Substitutions at a nanobody interface with PmiA

The target is the phagosome maturation inhibitor PmiA from Mycobacteriaceae, of which the chain below may be a single domain.

Target sequence: MTTLEDFFLSPEAALAPGAAPPVNPFTDDDALLEAQIIEVRYDGIRSVLGIILEMRLAERISESSTALIVASEVTHYSWKQVDRKGGRTAWTIIGSVPEPNGPGVKLQLTLSPSAALSFTSNRASFYSVRINELENAAPPDYVEESLSEIRNGIARWNSEVDVVHSVCGV

Starting nanobody, numbered sequentially along the chain: EVQLVESGGGLVQAGESLRLSCAASGSTLPLIFEGWYRQPPGKQREGVAAILSDGYKIYAESVKGRFAISKANAKNTVYLQMNSLRPEDTAVYYCKVENRRGVYWGQGTQVTVSS

Predicted complex (target, then binder):
């Protein structure tokens, strides 16, 4: 069985036999529109960045509940946000801008209500995946539900997955 | 768009070698991913080996040490050298390439390894 974390930890994940997504996040502006950031994870030993995306409200890549970006040989990443004063939000992507013409991969994500996430890496991969228990459920309400309810209603690193799409970056 | 022509498959005995070739034509855009996949009888397609945009090579654990991926840029061709073949390597082998415009698959070539 394959988990979401296996794609973050294993170099073999780049061999995943997913179909091409309808838009490529590493070359097409706004490919990730209306996806939401669930988690950002950085492995400092391997210089690998993982970004778990909630896809059930996504506009342009909408065939599965969840996606993962894995950036390898990261040289820069940045998360900036306003002070939420303990509030919770669904950080929704309102702009995704790749830079396709340099060596490596750059991606800039603009997030509602007010945050930004960006990275620069030598390589990146995008995987959209099915997680059976999530595919027919709405994403949780981050304001009204408890943290336990929210966590049970979104992807986790130990979630079992089936790959739908895969594509490598520049 | 990219057209892919695979060749080099066939029937061989266990322990022998084959070299698969995949020639790409139809676009001047640089390739950012070149890989080989296989579909064994009655099983799902699985990844075998790839060369990524920076030259990094990845192999499935089941083929490490036996298979080698390489490319000849002047010929727009990616190769899979398959040594020490086993009956469980029997499959249809497909090449896959990506450029900035899309993902392209070959038609497949049959490899049969008899014991």
């Amino acid at each position: 069985m394959t988990t979401l974390e296996d794609f973050f930890l294993s170099p073999e994940a780049a061999l995943a036999p997913g179909a091409a997504p309808p838009v490529n996040p590493f070359t097409d502006d706004d490919a990730l529109l209306e996806a939401q950031i669930i988690e950002v994870r950085y492995d400092g030993i391997r210089s690998v960045l993982g970004i778990i995306l909630e896809m059930r409200l996504a506009e342009r890549i909408s065939e599965s509940s969840t996606a993962l970006i894995v950036a390898s040989e990261v040289t820069h990443y940045s998360w900036k946000q306003v002070d939420r004063k303990g509030g919770r939000t669904a950080w929704t992507i309102i702009g995704s801008v790749p830079e396709p013409n340099g060596p490596g991969v750059k991606l800039q994500l603009t997030l509602s209500p007010s945050a930004a996430l960006s990275f620069t890496s030598n390589r990146a991969s995008f995987y959209s995946v099915r997680i059976n228990e999530l595919e027919n459920a709405a994403p949780p309400d981050y304001v009204e539900e408890s943290l336990s309810e929210i966590r049970n209603g979104i992807a986790r690193w130990n979630s079992e997955v089936d790959v739908v799409h895969s594509v490598c970056g520049v | 768009e990219v057209q892919l022509v695979e060749s080099g498959g066939g029937l061989v005995q266990a322990g022998e070698s084959l070299r698969l070739s995949c020639a790409a034509s139809g676009s001047t855009l640089p390739l950012i991913f070149e890989g080989w996949y296989r579909q064994p009888p009655g099983k799902q397609r699985e990844g075998v080996a790839a060369i990524l945009s920076d030259g990094y090579k990845i192999y499935a654990e089941s083929v490490k040490g036996r298979f080698a991926i390489s490319k000849a840029n002047a010929k727009n061709t990616v190769y899979l050298q398959m040594n020490s073949l086993r009956p469980e390597d029997t499959a249809v082998y497909y090449c896959k390439v990506e450029n900035r415009r899309g993902v392209y698959w070959g038609q497949g070539t049959q490899v049969t390894v008899s014991s």

The structures and the binding effects described here are all computed by a model; none has been measured.

1. The first variant, D54Y + K96L, changes one residue in CDR2 and one in CDR3 of the binder. D54 forms a salt bridge with the target's R123, while K96 lies near A16, G18 and S166 with little real contact. Benchmarked against the starting design, the D54Y + K96L variant is predicted to rank lower for binding, so neither substitution is kept. The model does not place the altered interface with confidence, and new contacts cannot be described. A likely factor is charge: tyrosine has no negative charge with which to answer R123. The pairing leaves the share of K96L unknown.

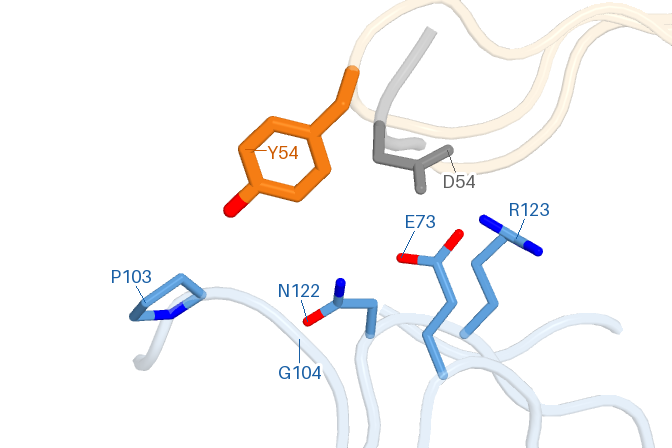
D54Y laid onto the earlier design's pose, with the old side chain in gray, the new one in orange and target residues including R123 and N122 in blue. In every panel, a dashed line is a polar contact in that particular model; a bond that most other predictions lack is treated as absent in the text.

2. The next variant, K96T + E98I, stays within CDR3. K96 again has only slight contact with the target's A16, G18 and S166. E98 does more: it packs against V167, and its side chain hydrogen-bonds to the backbone of C168. K96T + E98I appears, in the model, to impair binding to the target, and the starting design remains the best so far. The new side chains have no reliable placement. Isoleucine's hydrocarbon side chain cannot form the hydrogen bond that E98 makes, which probably contributes, although K96T is not tested separately.

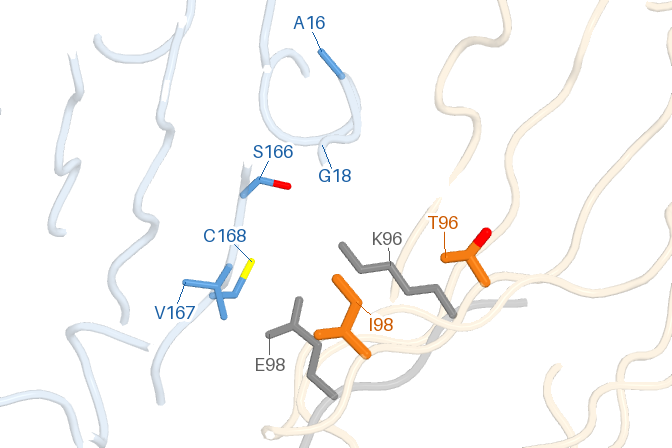
K96T and E98I beside the target residues A16, G18, S166, V167 and C168.

3. Variant Y56V + E98D pairs a CDR2 position with a CDR3 position. Y56 packs against the target's R123, and E98 has the V167 packing and the side-chain hydrogen bond to the C168 backbone already described. With the best design so far as the baseline, Y56V + E98D is predicted to lower affinity for the target, and both substitutions are dropped. No dependable contacts can be read for V56 or D98. Valine lacks the aromatic ring that tyrosine lays against R123, a plausible part of the loss. Aspartate keeps the acid of E98 on a shorter side chain, but its separate effect is unresolved.

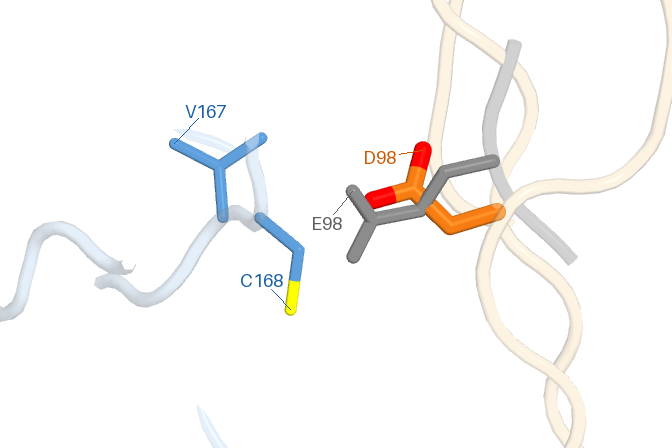
E98D beside the target residues V167 and C168.

4. Variant I58V + R100V trims one hydrophobic residue in CDR2 and replaces a charged one in CDR3. I58 packs on E12 and L15 of the target's helical segment, whereas R100 only grazes T27. Benchmarked against the best design so far, the I58V + R100V variant is predicted to rank lower for binding, and the starting design still stands. The modelled pose is too uncertain to assign contacts to either valine. Valine is smaller than isoleucine, so it may cover less of the hydrophobic surface around L15; the contribution of R100V cannot be separated.

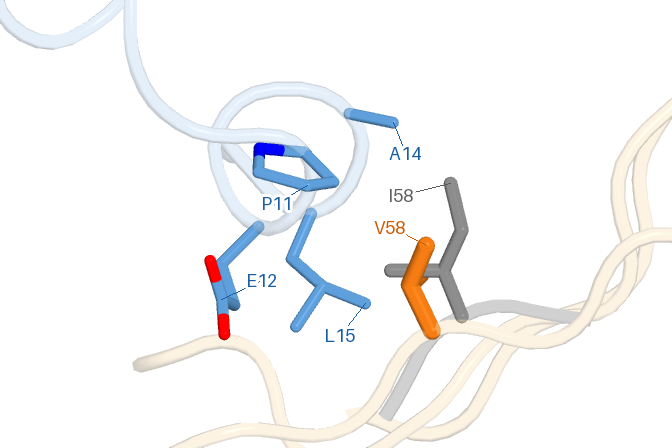
I58V beside the target residues P11, E12, A14 and L15.

5. Variant D54S + I58N places two small polar residues in CDR2. D54 supplies the salt bridge to the target's R123, and I58 packs against E12 and L15. D54S + I58N appears, by prediction, to impair binding to the target, and the best design so far is unchanged. Neither new side chain is placed confidently. Serine is uncharged and asparagine is polar, so the pair probably gives up both the charge match at R123 and the hydrophobic match at L15. How the loss divides between them is not known.

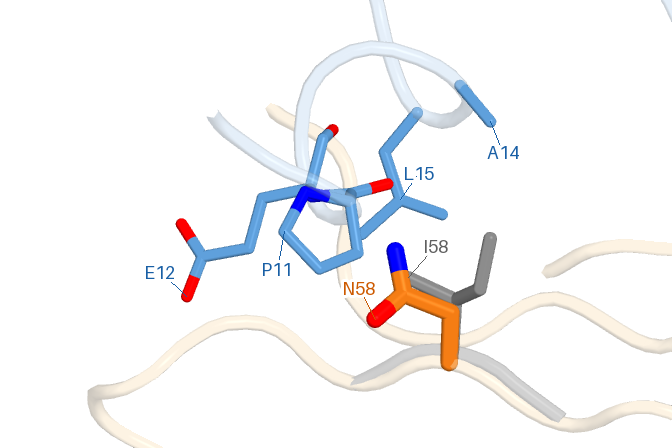
I58N laid onto the earlier design's pose, with the target residues P11, E12, A14 and L15.

6. Variant Y59E + E98Q introduces an acid in CDR2 and removes one in CDR3. Y59 sits at the edge of the interface, only lightly touching the target's E12 and L15. E98 packs on V167 and hydrogen-bonds through its side chain to the C168 backbone. With the best design so far as the baseline, Y59E + E98Q is predicted to raise affinity for the target by a large margin, and both substitutions are carried forward. E59 remains peripheral. Q98 keeps the hydrogen bond and the V167 packing and adds packing on C168, while the unchanged L52 now also reaches V170. A neutral amide may suit this site better than an acid, but the pairing leaves the credit undivided.

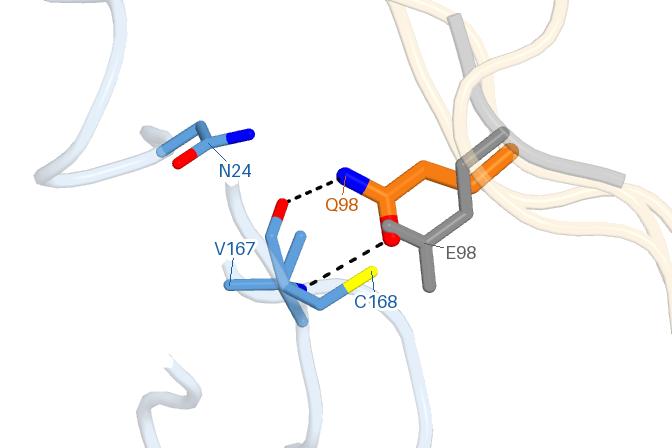
E98Q beside the target residues N24, V167 and C168.

7. Variant L52I + Q98W alters CDR2 and CDR3 in the updated design. L52 packs on the target's R123 and V170; Q98 packs on V167 and C168 and hydrogen-bonds to the C168 backbone. Benchmarked against the best design so far, the L52I + Q98W variant is predicted to rank far lower for binding, so L52 and Q98 are retained. The model gives no trustworthy position for either replacement. Tryptophan is much bulkier than glutamine and may not fit where the amide does. L52I changes at the same time, so the blame cannot be assigned.

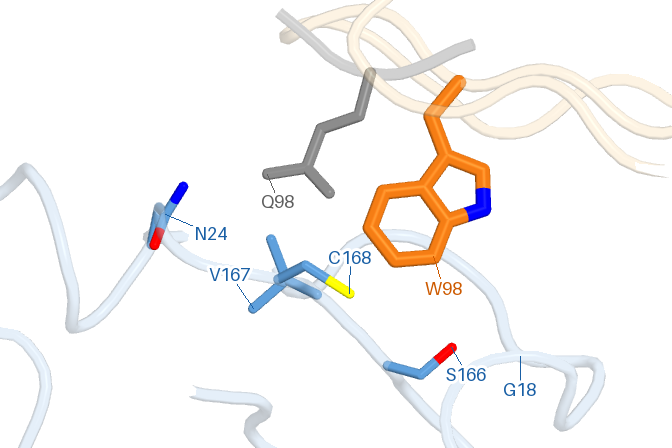
Q98W beside the target residues G18, N24, S166, V167 and C168.

8. The single substitution L52Y puts an aromatic residue in CDR2. L52 packs on R123 and V170 of the target. L52Y appears, in the model, to improve binding to the target, and it joins Y59E and E98Q in the best design so far. Y52 keeps both contacts and adds C168. The larger aromatic side chain probably covers more of this mixed surface, where a cationic residue lies beside hydrophobic ones. Because nothing else changes, the predicted gain belongs to this substitution.

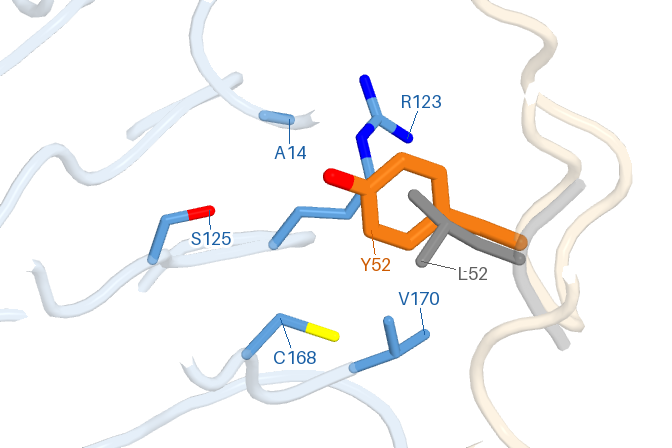
L52Y beside the target residues A14, R123, S125, C168 and V170.

9. Variant A50L + R100N enlarges a CDR2 side chain and neutralizes one in CDR3. A50 has marginal contact with the target's L15, and R100 has marginal contact with T27. With the best design so far as the baseline, A50L + R100N is predicted to lower affinity for the target, and neither substitution is adopted. Yet the modelled contacts increase: L50 packs on A14 and L15, N100 packs on T27, and I58 gains packing on P11. These contacts do not explain the decline, nor do they show which substitution causes it.

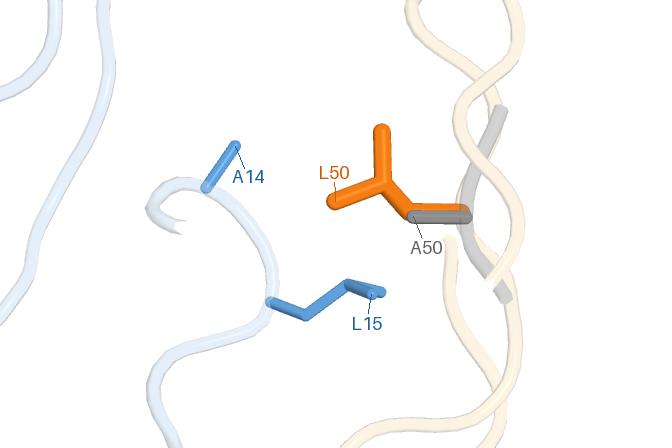
A50L beside the target residues A14 and L15.

10. Variant R100N + V103I changes two CDR3 positions. R100 barely meets the target's T27, and V103 packs on A20. Benchmarked against the best design so far, the R100N + V103I variant is predicted to rank higher for binding, and both substitutions are carried forward. N100 packs on T27, I103 holds A20 and extends to V167, and I58 packs on E12. The slightly larger hydrophobic side chain of isoleucine may help by joining A20 to V167. R100N also occurs in the weaker A50L pair, so its effect remains tied to its partner.

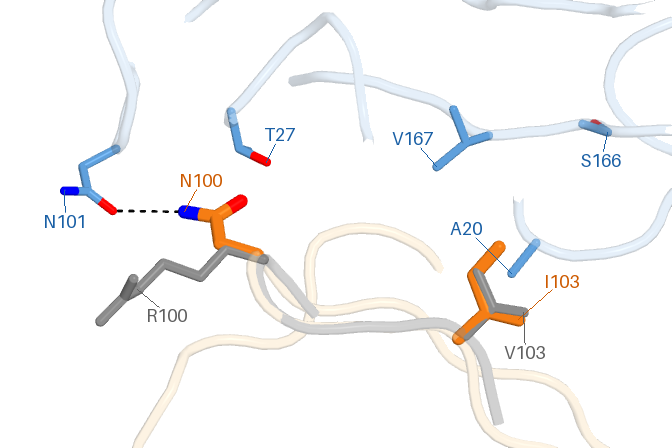
R100N and V103I beside the target residues A20, T27, N101, S166 and V167.

11. The single substitution I32F changes CDR1. In the current design I32 packs on the target's C168. I32F appears, by prediction, to impair binding to the target severely, and isoleucine is kept. F32 packs on V170 instead of C168. Nearby, D54 no longer packs on V170, and I58 exchanges its packing on E12 for A14. The bulkier aromatic ring probably disturbs a closely fitted region, and with no second substitution the predicted loss is attributable to I32F.

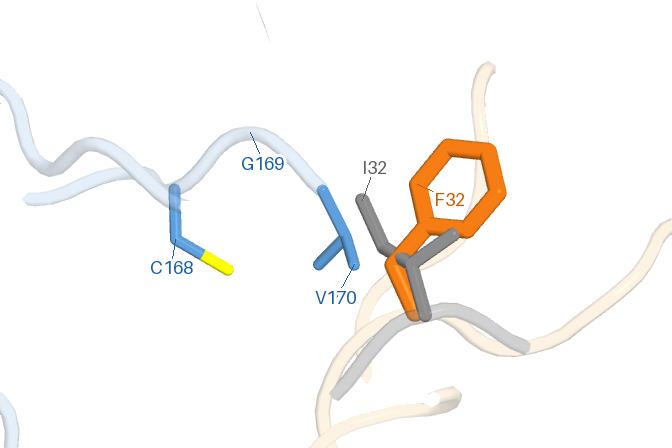
I32F beside the target residues C168, G169 and V170.

12. Variant F33M + N100Q combines CDR1 and CDR3. F33 packs on the target's C168 and N100 packs on T27. With the best design so far as the baseline, F33M + N100Q is predicted to lower affinity for the target, and both original residues stay. M33 still packs on C168, Q100 still packs on T27, and I32 even gains packing on V170. The listed contacts therefore offer no explanation. Loss of the aromatic ring at position 33 is one possible cause, but the pair does not isolate it.

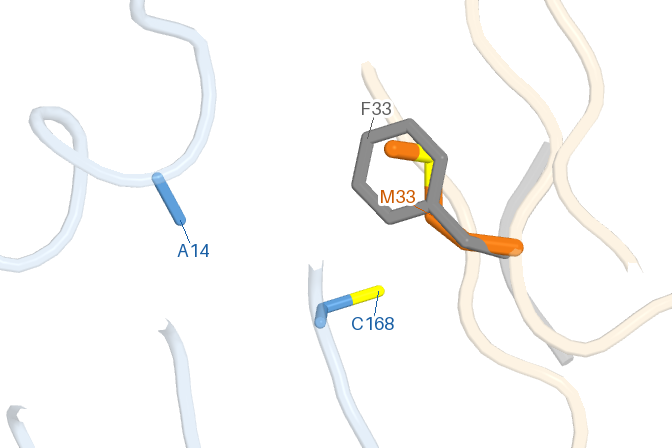
F33M beside the target residues A14 and C168.

13. The single substitution Y52K returns to CDR2. Y52 packs on R123, C168 and V170 of the target. Benchmarked against the best design so far, the Y52K variant is predicted to rank far lower for binding, and tyrosine remains. The model cannot settle a pose for K52. Lysine brings a positive charge close to the positively charged R123, so repulsion is a likely reason. The substitution stands alone, which ties the predicted loss directly to position 52.

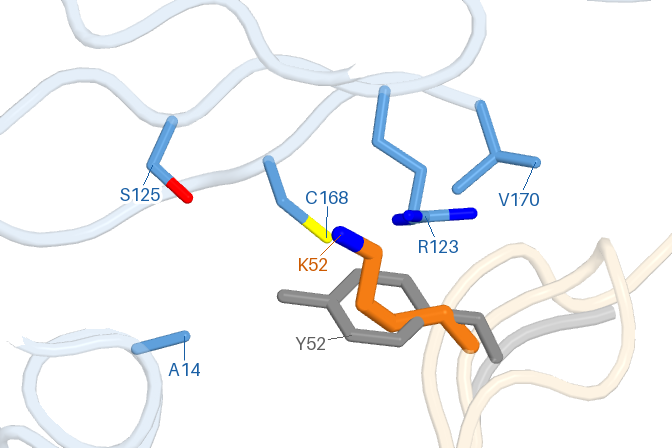
Y52K laid onto the earlier design's pose, with the target residues A14, R123, S125, C168 and V170.

14. Variant Y52I + Y56R removes two CDR2 tyrosines. Y52 packs on the target's R123, C168 and V170, and Y56 also packs on R123. Y52I + Y56R appears, in the model, to impair binding to the target severely, and both tyrosines are retained. Contacts for the replacements are not resolved with confidence. Two aromatic partners of R123 disappear together, and arginine adds a like charge; this probably weakens the site, though the damage cannot be divided between the positions.

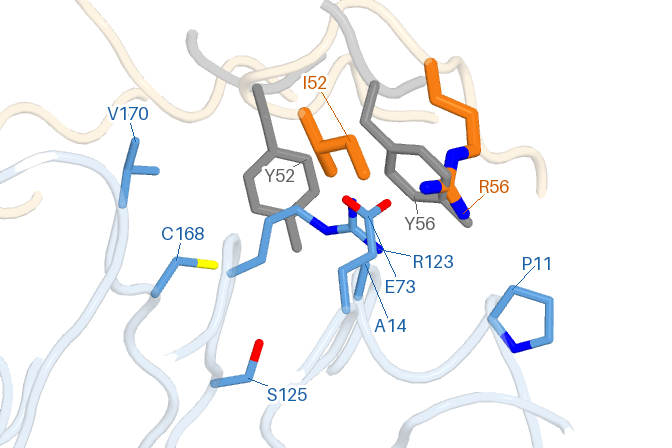
Y52I and Y56R beside target residues including P11, R123, C168 and V170.

15. Variant I32T + D54E changes CDR1 and CDR2. I32 packs on the target's C168, while D54 forms a salt bridge with R123 and packs on V170. With the best design so far as the baseline, I32T + D54E is predicted to lower affinity for the target greatly, and neither substitution is kept. T32 packs on V170 rather than C168. E54 preserves the salt bridge and also packs on R123; I58 gains P11 and A14, but E61 loses its backbone hydrogen bond to E12. Threonine is more polar than isoleucine and may suit this hydrophobic spot less well, although the share of D54E is unclear.

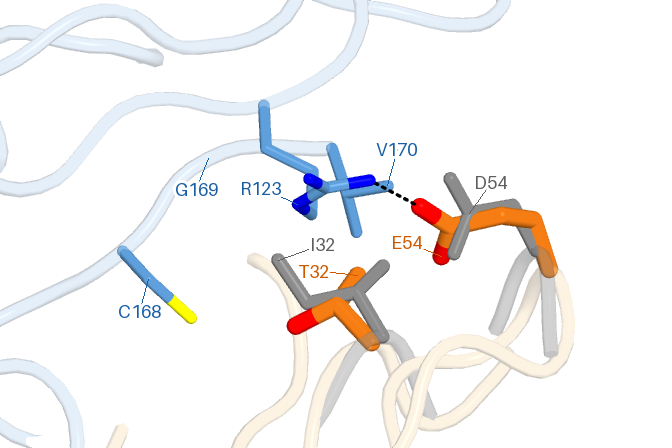
I32T and D54E beside the target residues R123, C168, G169 and V170.

16. Variant F33W + N100Y enlarges one side chain in CDR1 and one in CDR3. F33 packs on the target's C168, and N100 packs on T27. Benchmarked against the best design so far, the F33W + N100Y variant is predicted to rank far lower for binding, so phenylalanine and asparagine remain. No new contact is placed reliably. Both replacements are larger, and crowding is a reasonable inference, but the result does not show which site is less tolerant.

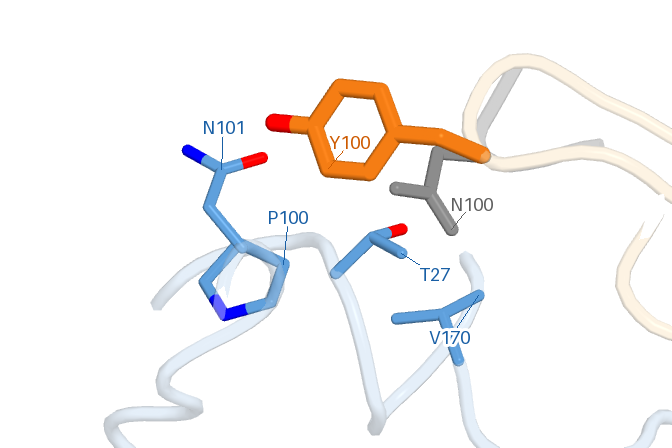
N100Y beside the target residues T27, P100, N101 and V170.

17. Variant I32L + D54G again pairs CDR1 with CDR2. I32 packs on the target's C168; D54 holds the salt bridge to R123 and packs on V170. I32L + D54G appears, by prediction, to impair binding to the target severely, and the best design so far is unchanged. The modelled interface is too uncertain for new contacts to be named. Glycine has no side chain to form the salt bridge, which probably accounts for part of the loss; the effect of I32L is not isolated.

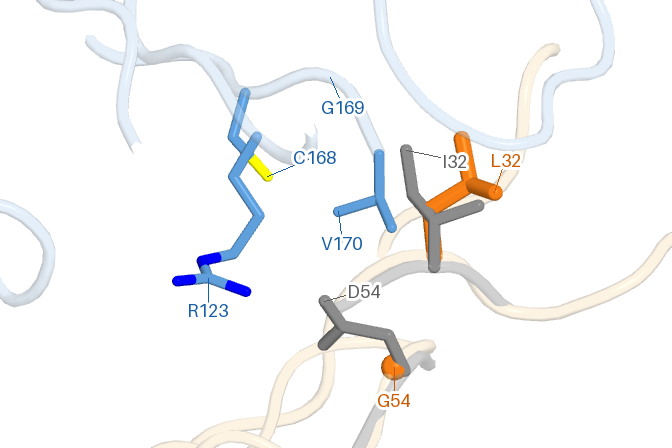
I32L and D54G laid onto the earlier design's pose, with the target residues R123, C168, G169 and V170.

The overall best is the variant reached with R100N + V103I. It carries L52Y, Y59E, E98Q, R100N and V103I, and is predicted to bind far better than the starting design.

Final sequence: EVQLVESGGGLVQAGESLRLSCAASGSTLPLIFEGWYRQPPGKQREGVAAIYSDGYKIEAESVKGRFAISKANAKNTVYLQMNSLRPEDTAVYYCKVQNNRGIYWGQGTQVTVSS

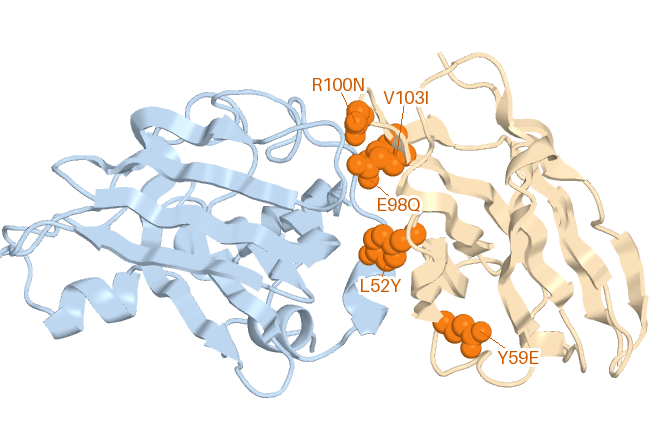
The whole final complex, with the target in pale blue, the binder in pale orange and the side chains that differ from the start as orange spheres.

What the predictions favor is a binder that matches a cationic residue set among hydrophobic ones. At R123 of the target, they favor an acid at binder position 54 and aromatic residues at 52 and 56. The evidence is firmest at 52, where tyrosine alone improves on leucine and lysine alone is far worse. Every replacement of D54 falls in a losing pair, including glutamate, which keeps the salt bridge; charge alone may therefore not be enough.

Around C168 and V170, isoleucine at position 32 is favored over phenylalanine, and the paired trials with threonine and leucine give no reason to change it. F33 is best left in place, with the caution that its replacements are tested only in pairs. At position 98, a neutral side chain able to hydrogen-bond to the C168 backbone looks most suitable: glutamine appears in a strongly favorable pair, while isoleucine, aspartate and tryptophan all appear in unfavorable ones.

Toward the target's helical segment, I58 supplies hydrophobic packing near E12 and L15, and the paired results advise against shortening it or making it polar. Y37 packs on L15 and P17, and the backbone of E61 hydrogen-bonds to E12; neither position is varied. At the CDR3 edge, asparagine at 100 facing T27 and isoleucine at 103 spanning A20 and V167 are favored together, not proven separately. The main things to avoid are added positive charge near R123, loss of the acid at 54, and bulk in fitted positions such as 32. Extra contacts alone are a poor guide, since A50L + R100N gains several and is still predicted to bind less well.